# Designing a minibinder against UPF0102 protein CMM74_00840

The target was UPF0102 protein CMM74_00840, from Alphaproteobacteria.

Target sequence: MALSVGKKEYRARYQAWQFGLIAEGLAALMLRLKGYRILARRFRTPSGEIDLAAGRDRTVAFLEVKARSNFTAAAAVTATQHRRIERAAELFLAQYPKFHGFDYHFDLVAVMPWRLPRHLPDAWRQDM

Starting binder sequence: DKEKKIKQIMKDLKKDFIIILKEIEEEEGGEGEEEKEELKKYVIFVFIQYKQQLKKLLKKLKK

Folding the sequences together gives this model.
């Protein structure tokens, strides 16, 4: 039991430092590989934040980047997180009228140790 | 046209990975030198994989 607890604490520290530092950058690079143009990084508002906004083919993807030790934890979504990115997206669109009339969706990027980042399109449209 | 886009992405990819590696090196109050090295290895691993994907795409365009 003590060894198991020690390993979890070590992984938690490793996660916080390793992925908090670079996860957004790796996600942005992956999106560029998929043909997206990065429109904004860390778009902050009083009521929410967008980690990345990216455009492709008259579509805007608003993305949260989650760095976790495993896919289940990285792919987990909550109603609170959804509301925060949704509110920030409304302000982004109000501030940048040239994207009015574009389609948009809310995506997730899962970043995990020693695996390629995974893009989960429309992660927030699932029945929750 | 697609070849030009892919070559531009490769150029941007290298530039962005250099920036990320610099950010890791410049992190103050981080865990330590061993953790920084492991994070750099992971970033390099991802870079190699992305670069290989782009090279495969370039080969397909020459067909």

All structures and changes in binding described here were predicted by computation, and none was confirmed by measurement.

## The patch around target Leu26 and Trp114, and the binder loop

The first variant was F17L+Y42G+F45W. Phe17, in binder helix 1, lay against target Leu26 and Leu29. In helix 2, Tyr42 touched target Phe19, Leu26, Pro113 and Trp114 and hydrogen-bonded to the backbone of Met112 and Arg115, while Phe45 rested on target Trp114. The predicted consequence for complex formation was a loss. The variant could not be placed reliably on the target. Glycine removes the whole ring and tends to loosen a helix, making Y42G a plausible but unproven cause.

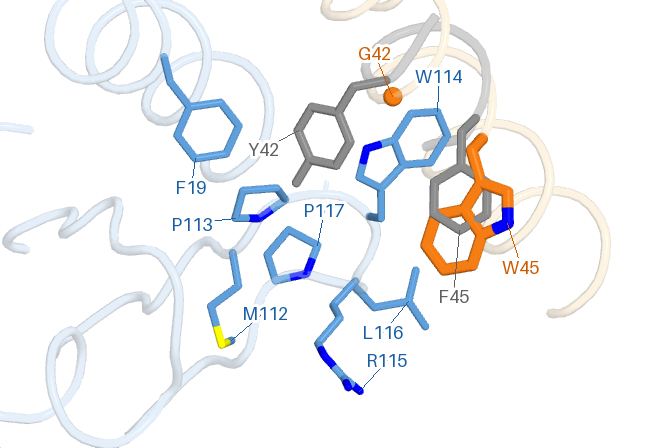
Y42G and F45W near target Phe19, Pro113 and Trp114, with old side chains in gray, new ones in orange and target residues in blue. The close-ups each come from a single predicted structure, whose polar contacts are dashed; the text goes by what most predictions agree on, which may be fewer bonds.

E23A+E27W+E31D changed the end of helix 1 and the following loop. Binder Glu27 grazed target Trp17 and Leu21, while Glu23 and Glu31 had no lasting contact. With these changes, the binder was predicted to bind worse. Its placement was uncertain, and the few original contacts did not explain the loss.

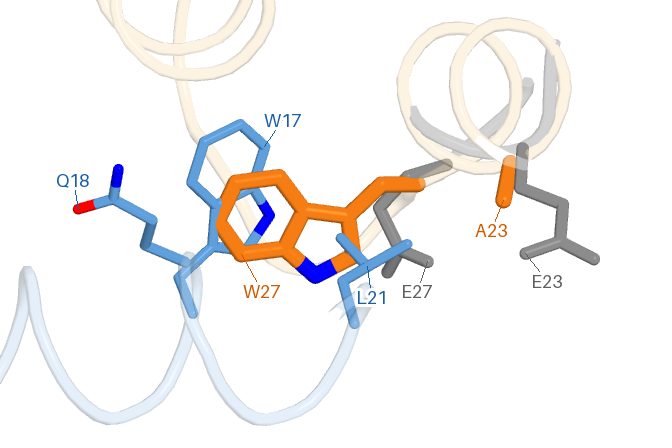
E27W and E23A near target Trp17, Gln18 and Leu21, with the variant laid onto the earlier pose.

Y42F+F47Y exchanged two aromatics in helix 2. Binder Tyr42 had the ring contacts and backbone hydrogen bonds around target Trp114, whereas Phe47 faced no target residue steadily. Binding was predicted to be greatly improved, and this became the working design. Phe42 kept target Leu26, Pro113 and Trp114 without the hydrogen bonds, and Tyr47 stayed off the interface. Binder Ile20 gained target Leu29 as Asp16 lost it, and binder Val43 reached target Leu26. A ring without a hydroxyl may sit better in this largely nonpolar patch, although Tyr47 could have helped through the binder's fold.

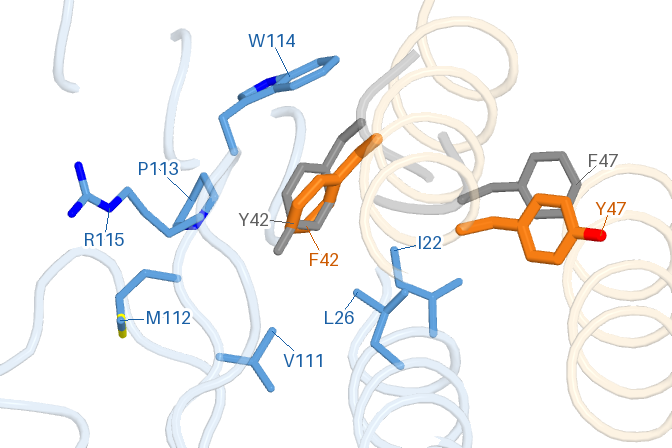
Y42F and F47Y, with target Leu26, Pro113, Trp114 and their neighbours.

## The target helix from Leu21 to Leu33

Next came F17L+L54S. In the working design, binder Phe17 only brushed target Leu29, and Leu54, in helix 2, lay on target Leu33. The computed effect on complex formation was a large loss. Leu17 still brushed target Leu29, but Ser54 scarcely reached Leu33. Binder Leu39 lost target Phe19, although binder Asp16 and Glu27 picked up contacts. A small polar serine probably covered the target leucine poorly, and Leu17 may also have weakened the binder's core.

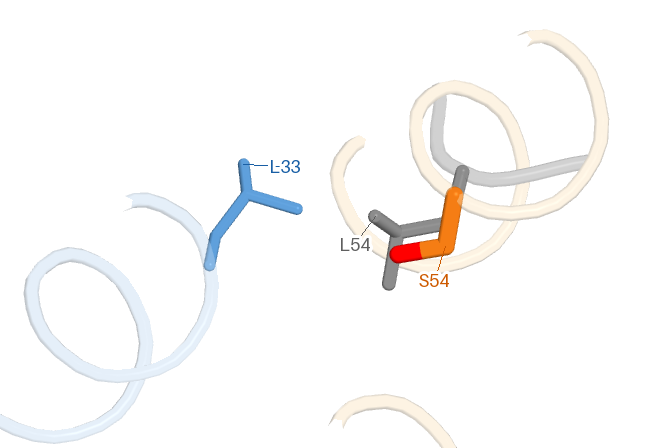
L54S beside target Leu33.

In I20V+E23L+E38D, the replaced helix 1 residues were Ile20, against target Ile22, Gly25 and Leu29, and Glu23, against target Leu21. Glu38, in helix 2, skimmed target Trp114. This variant was expected to bind much worse, and no dependable binding arrangement emerged. Glycine leaves a hollow on a helix surface, and valine may have been too short to fill the one at target Gly25 while reaching its neighbours.

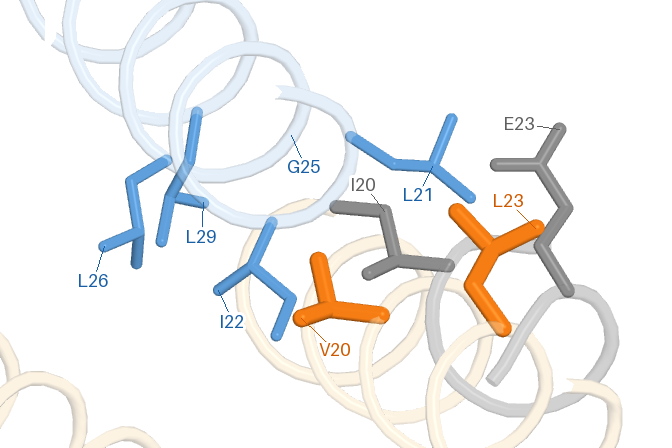
I20V and E23L facing target Leu21, Ile22, Gly25 and Leu29.

I9V+D16S shortened two helix 1 side chains. Binder Ile9 lightly touched target Arg32, Leu33 and Gly35, and Asp16 formed salt bridges with target Arg32 and Arg41. Predicted binding was severely compromised, with the binder's position left unresolved. Serine cannot balance the charge of two arginines, which suggested the salt bridges mattered, though D16S was not tested alone.

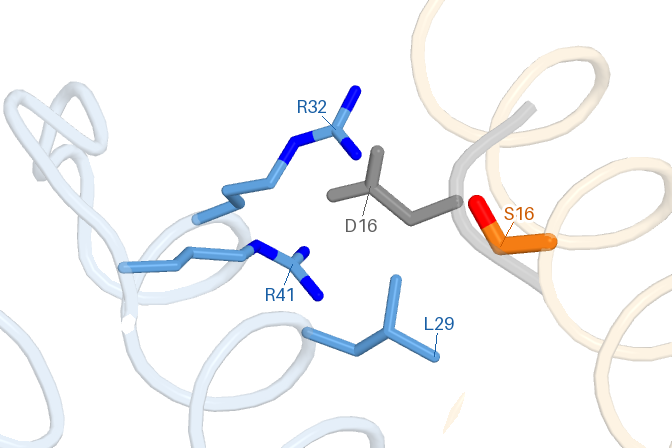
D16S near target Leu29, Arg32 and Arg41.

## The surface around target Gln18 and Phe19

E35L+L39I altered the early part of helix 2, where binder Glu35 grazed target Gln15 and Gln18, and Leu39 touched target Ala16, Phe19 and Ile22. The modelled consequence for the complex was a large loss. Leu35 met target Tyr14, while Ile39 contacted Gln18 and Ile22 but no longer Ala16 or Phe19. Isoleucine branches close to the backbone and may have fitted less well beside the target's Phe19 ring.

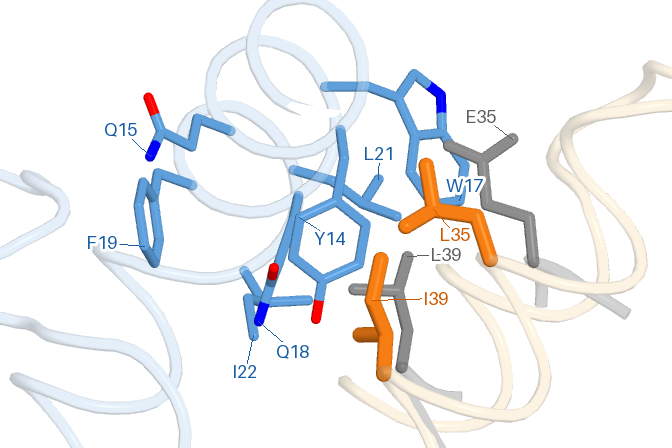
L39I and E35L beside target Tyr14, Gln18, Phe19 and Ile22.

L13F+L39F+F42Y enlarged three interface residues. Binder Leu13, in helix 1, lay on target Leu29, Leu39 on Ala16, Phe19 and Ile22, and Phe42 on Leu26, Pro113 and Trp114. The binder was predicted to bind far worse and could not be docked with confidence. The restored hydroxyl at position 42 may have contributed, as may crowding by two new rigid rings.

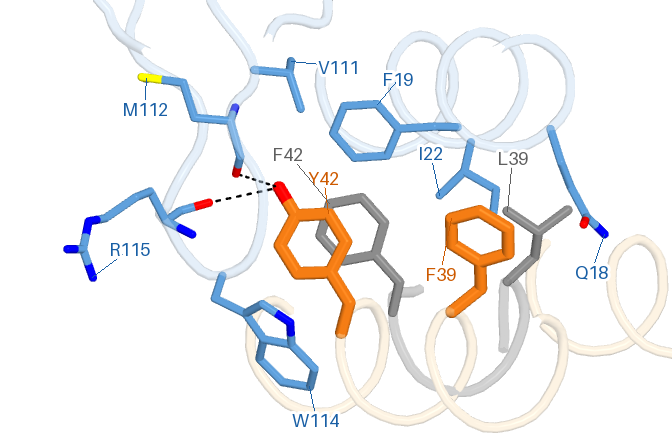
F42Y and L39F among target Phe19, Ile22, Met112 and Trp114.

I20V+E35L paired two changes seen before. Binder Ile20 spanned target Ile22, Gly25 and Leu29, and Glu35 was at the margin near target Gln15 and Gln18. Binding was computed to be badly compromised. Leu35 touched target Tyr14 and Gln18, but Val20 retained only Gly25, consistent with too short a reach. Each change had now appeared in two weaker variants, so neither could take the blame alone.

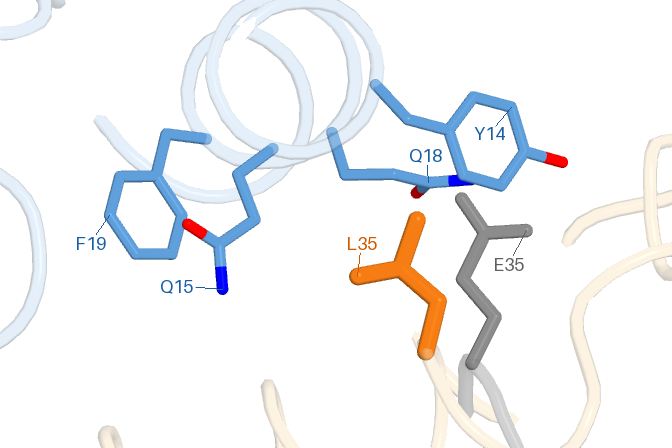
E35L near target Tyr14, Gln15, Gln18 and Phe19.

D12E+E27M+Q53A touched all three binder segments. Asp12 in helix 1 brushed target Arg32, Glu27 in the loop rested on target Phe19, and Gln53 in helix 2 skimmed target Leu33 and Leu116. The prediction for complex formation was a large loss. Glu12 remained marginal, Met27 met target Gln18 instead, and Ala53 had no steady partner. Binder Asp16 gained target Leu29 and binder Glu28 a backbone hydrogen bond with target Tyr14, but binder Tyr50 lost target Leu116. Thinner coverage of Phe19 and Leu116 may have outweighed those additions.

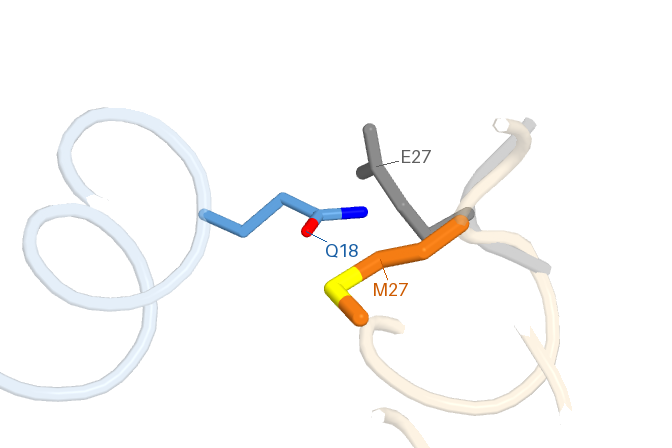
E27M beside target Gln18, with the old binder laid onto the new pose.

I20L+L39R replaced binder Ile20, on target Ile22, Gly25 and Leu29, and binder Leu39, on target Ala16, Phe19 and Ile22. The variant was predicted to bind better and became the working design. Leu20 kept target Ile22 and Gly25. Arg39 hydrogen-bonded to target Gln18 and lay along Gln18, Phe19, Leu21 and Ile22. Binder Ile9, Asp16 and Glu35 also gained contacts with target Leu33, Arg32 and Tyr14, respectively. Arginine's long stem and polar tip seemed suited to this mixed surface, though Leu20 may have shared in the gain.

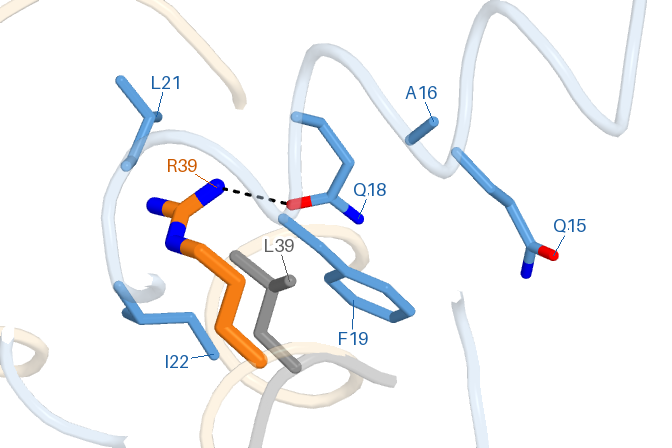
L39R alongside target Gln18, Phe19, Leu21 and Ile22.

## The edges of the interface and the Trp114 loop

E31D+Q53S shortened binder Glu31, a loop residue on target Trp17, and Gln53, which lightly touched target Leu33 and Leu116. Binding was expected to be essentially untouched, and the working design was kept. Asp31 only grazed target Tyr14 and Gln18, Ser53 made no regular contact, and binder Glu35 lost its hydrogen bond to target Tyr14. These peripheral contacts apparently contributed little.

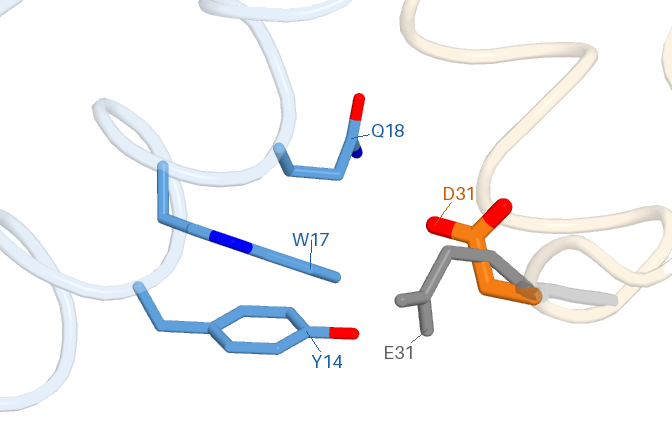
E31D near target Tyr14, Trp17 and Gln18.

In I9F+F17A+E38R, binder Ile9 had been resting on target Leu33 and Phe17 brushing target Leu29. Glu38 had hydrogen-bonded to target Gln18 and touched Phe19. The predicted consequence for the complex was a large loss, with no trustworthy placement. Alanine may have left a cavity between the binder's helices, and Arg38 put a second positive charge beside binder Arg39.

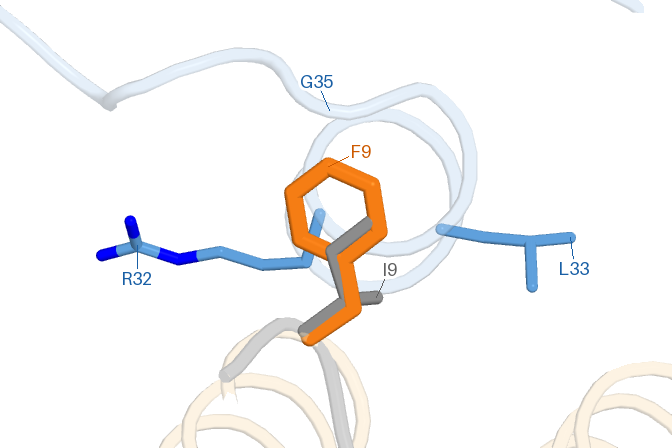
I9F near target Arg32, Leu33 and Gly35, with the variant laid onto the earlier pose.

E38K+F42Y changed binder Glu38, at target Gln18 and Phe19, and Phe42, by now surrounded by target Phe19, Ile22, Leu26, Val111, Pro113, Trp114 and Arg115. The binder was modelled as binding much worse, and its position was again uncertain. This fitted the earlier results with both tyrosine at 42 and a positive charge at 38, without separating them.

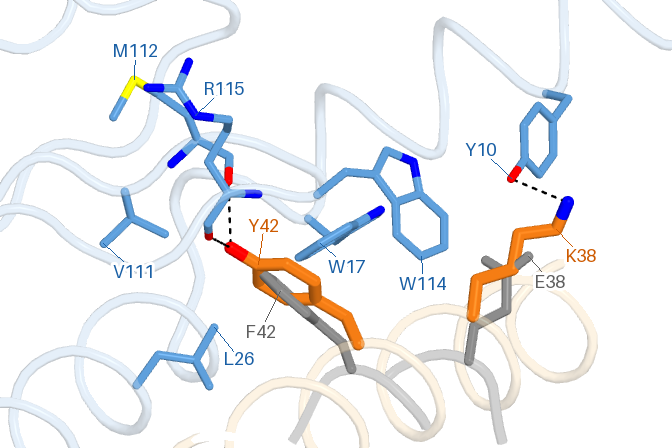
F42Y and E38K, with target Trp17, Leu26, Val111 and Trp114.

I6V+F17Y+F45R involved binder Ile6, which was away from the target, Phe17, at the edge of target Leu29, and Phe45, against target Trp114 and Arg115. Binding was predicted to be heavily compromised, and no reliable complex emerged. Arg45 traded an aromatic ring for a positive charge near target Arg115, a possible source of repulsion. The other two changes could have disturbed the binder's own packing.

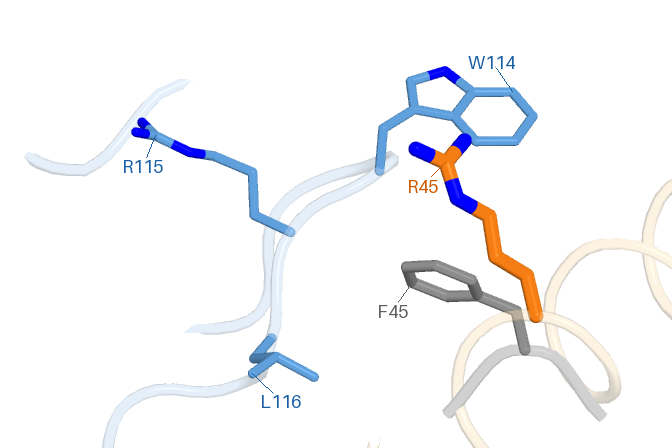
F45R beside target Trp114, Arg115 and Leu116.

## Helix 1 and target Leu29, Arg32 and Leu33

L13M+I19M+E35V replaced binder Leu13, on target Leu29, Ile19, which had no stable contact, and Glu35, which touched target Tyr14 and Gln18 and hydrogen-bonded to the former. The computed effect on complex formation was a gain, and this became the working design. Met13 spread across target Leu29, Arg32 and Leu33, while binder Ile9 and Asp16 gave up their packing against Leu33 and Arg32. Met19 remained off the interface, and Val35 kept only target Gln18. Methionine's flexible reach was a likely contributor, although the changes were not separated.

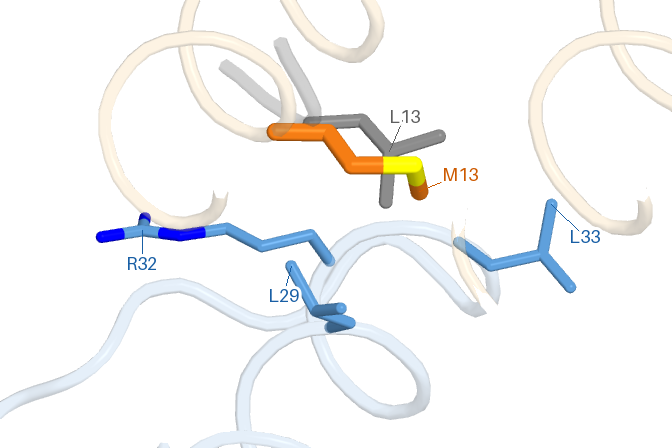
L13M against target Leu29, Arg32 and Leu33.

K22Q+E28D changed binder Lys22 in helix 1 and Glu28 in the loop, neither in regular contact with the target. The variant was predicted to bind about equally well and was not carried forward. Both new residues stayed clear of the target, as expected of tolerant surface positions, though binder Met13 lost target Leu29.

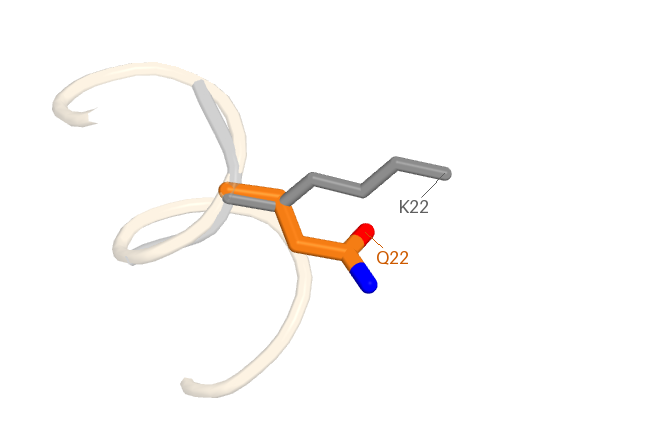
K22Q, with no target residue close enough to be drawn.

## What this target wants from a binder

The best design carried L13M+I19M+I20L+E35V+L39R+Y42F+F47Y. It had a confidently modelled interface and was predicted to bind far better than the start.

Final binder sequence: DKEKKIKQIMKDMKKDFIMLLKEIEEEEGGEGEEVKEERKKFVIFVYIQYKQQLKKLLKKLKK

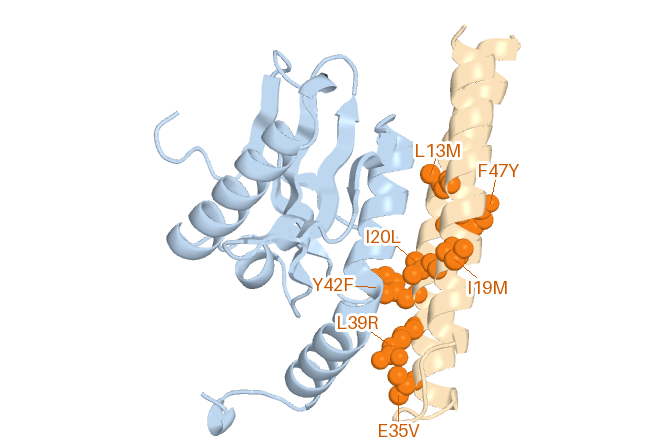
The whole final complex, with the target in pale blue, the binder in pale orange and side chains that differ from the start as orange spheres.

The predictions favored a broad nonpolar face centered on binder Phe42, set among target Phe19, Leu26, Val111, Pro113, Trp114 and Arg115. Along helix 2, Lys41 and aromatic Phe45 covered target Trp114, and Val43 and Val46 met target Leu26. Tyr50 and Leu54 extended the face to target Leu33, with Val46, Gln49 and Tyr50 reaching target Leu116. On helix 1, the favored side chains were flexible Met13 over target Leu29, Arg32 and Leu33, and Leu20, long enough to span target Gly25 and Ile22.

At the borders, the predictions favored acidic Asp16 opposite target Arg32 and Arg41, and Glu38 and long, polar-tipped Arg39 at target Gln18. Conservative changes at binder positions 22, 28, 31 and 53 made little predicted difference.

Changes to avoid, judged only from combinations, included glycine or tyrosine at 42, valine at 20, leucine at 35, serine at 16 or 54, and positive charges at 38 or 45. Every variant that replaced binder Phe17 was also predicted to be weaker, so that ring appeared worth keeping despite its slight contact with the target.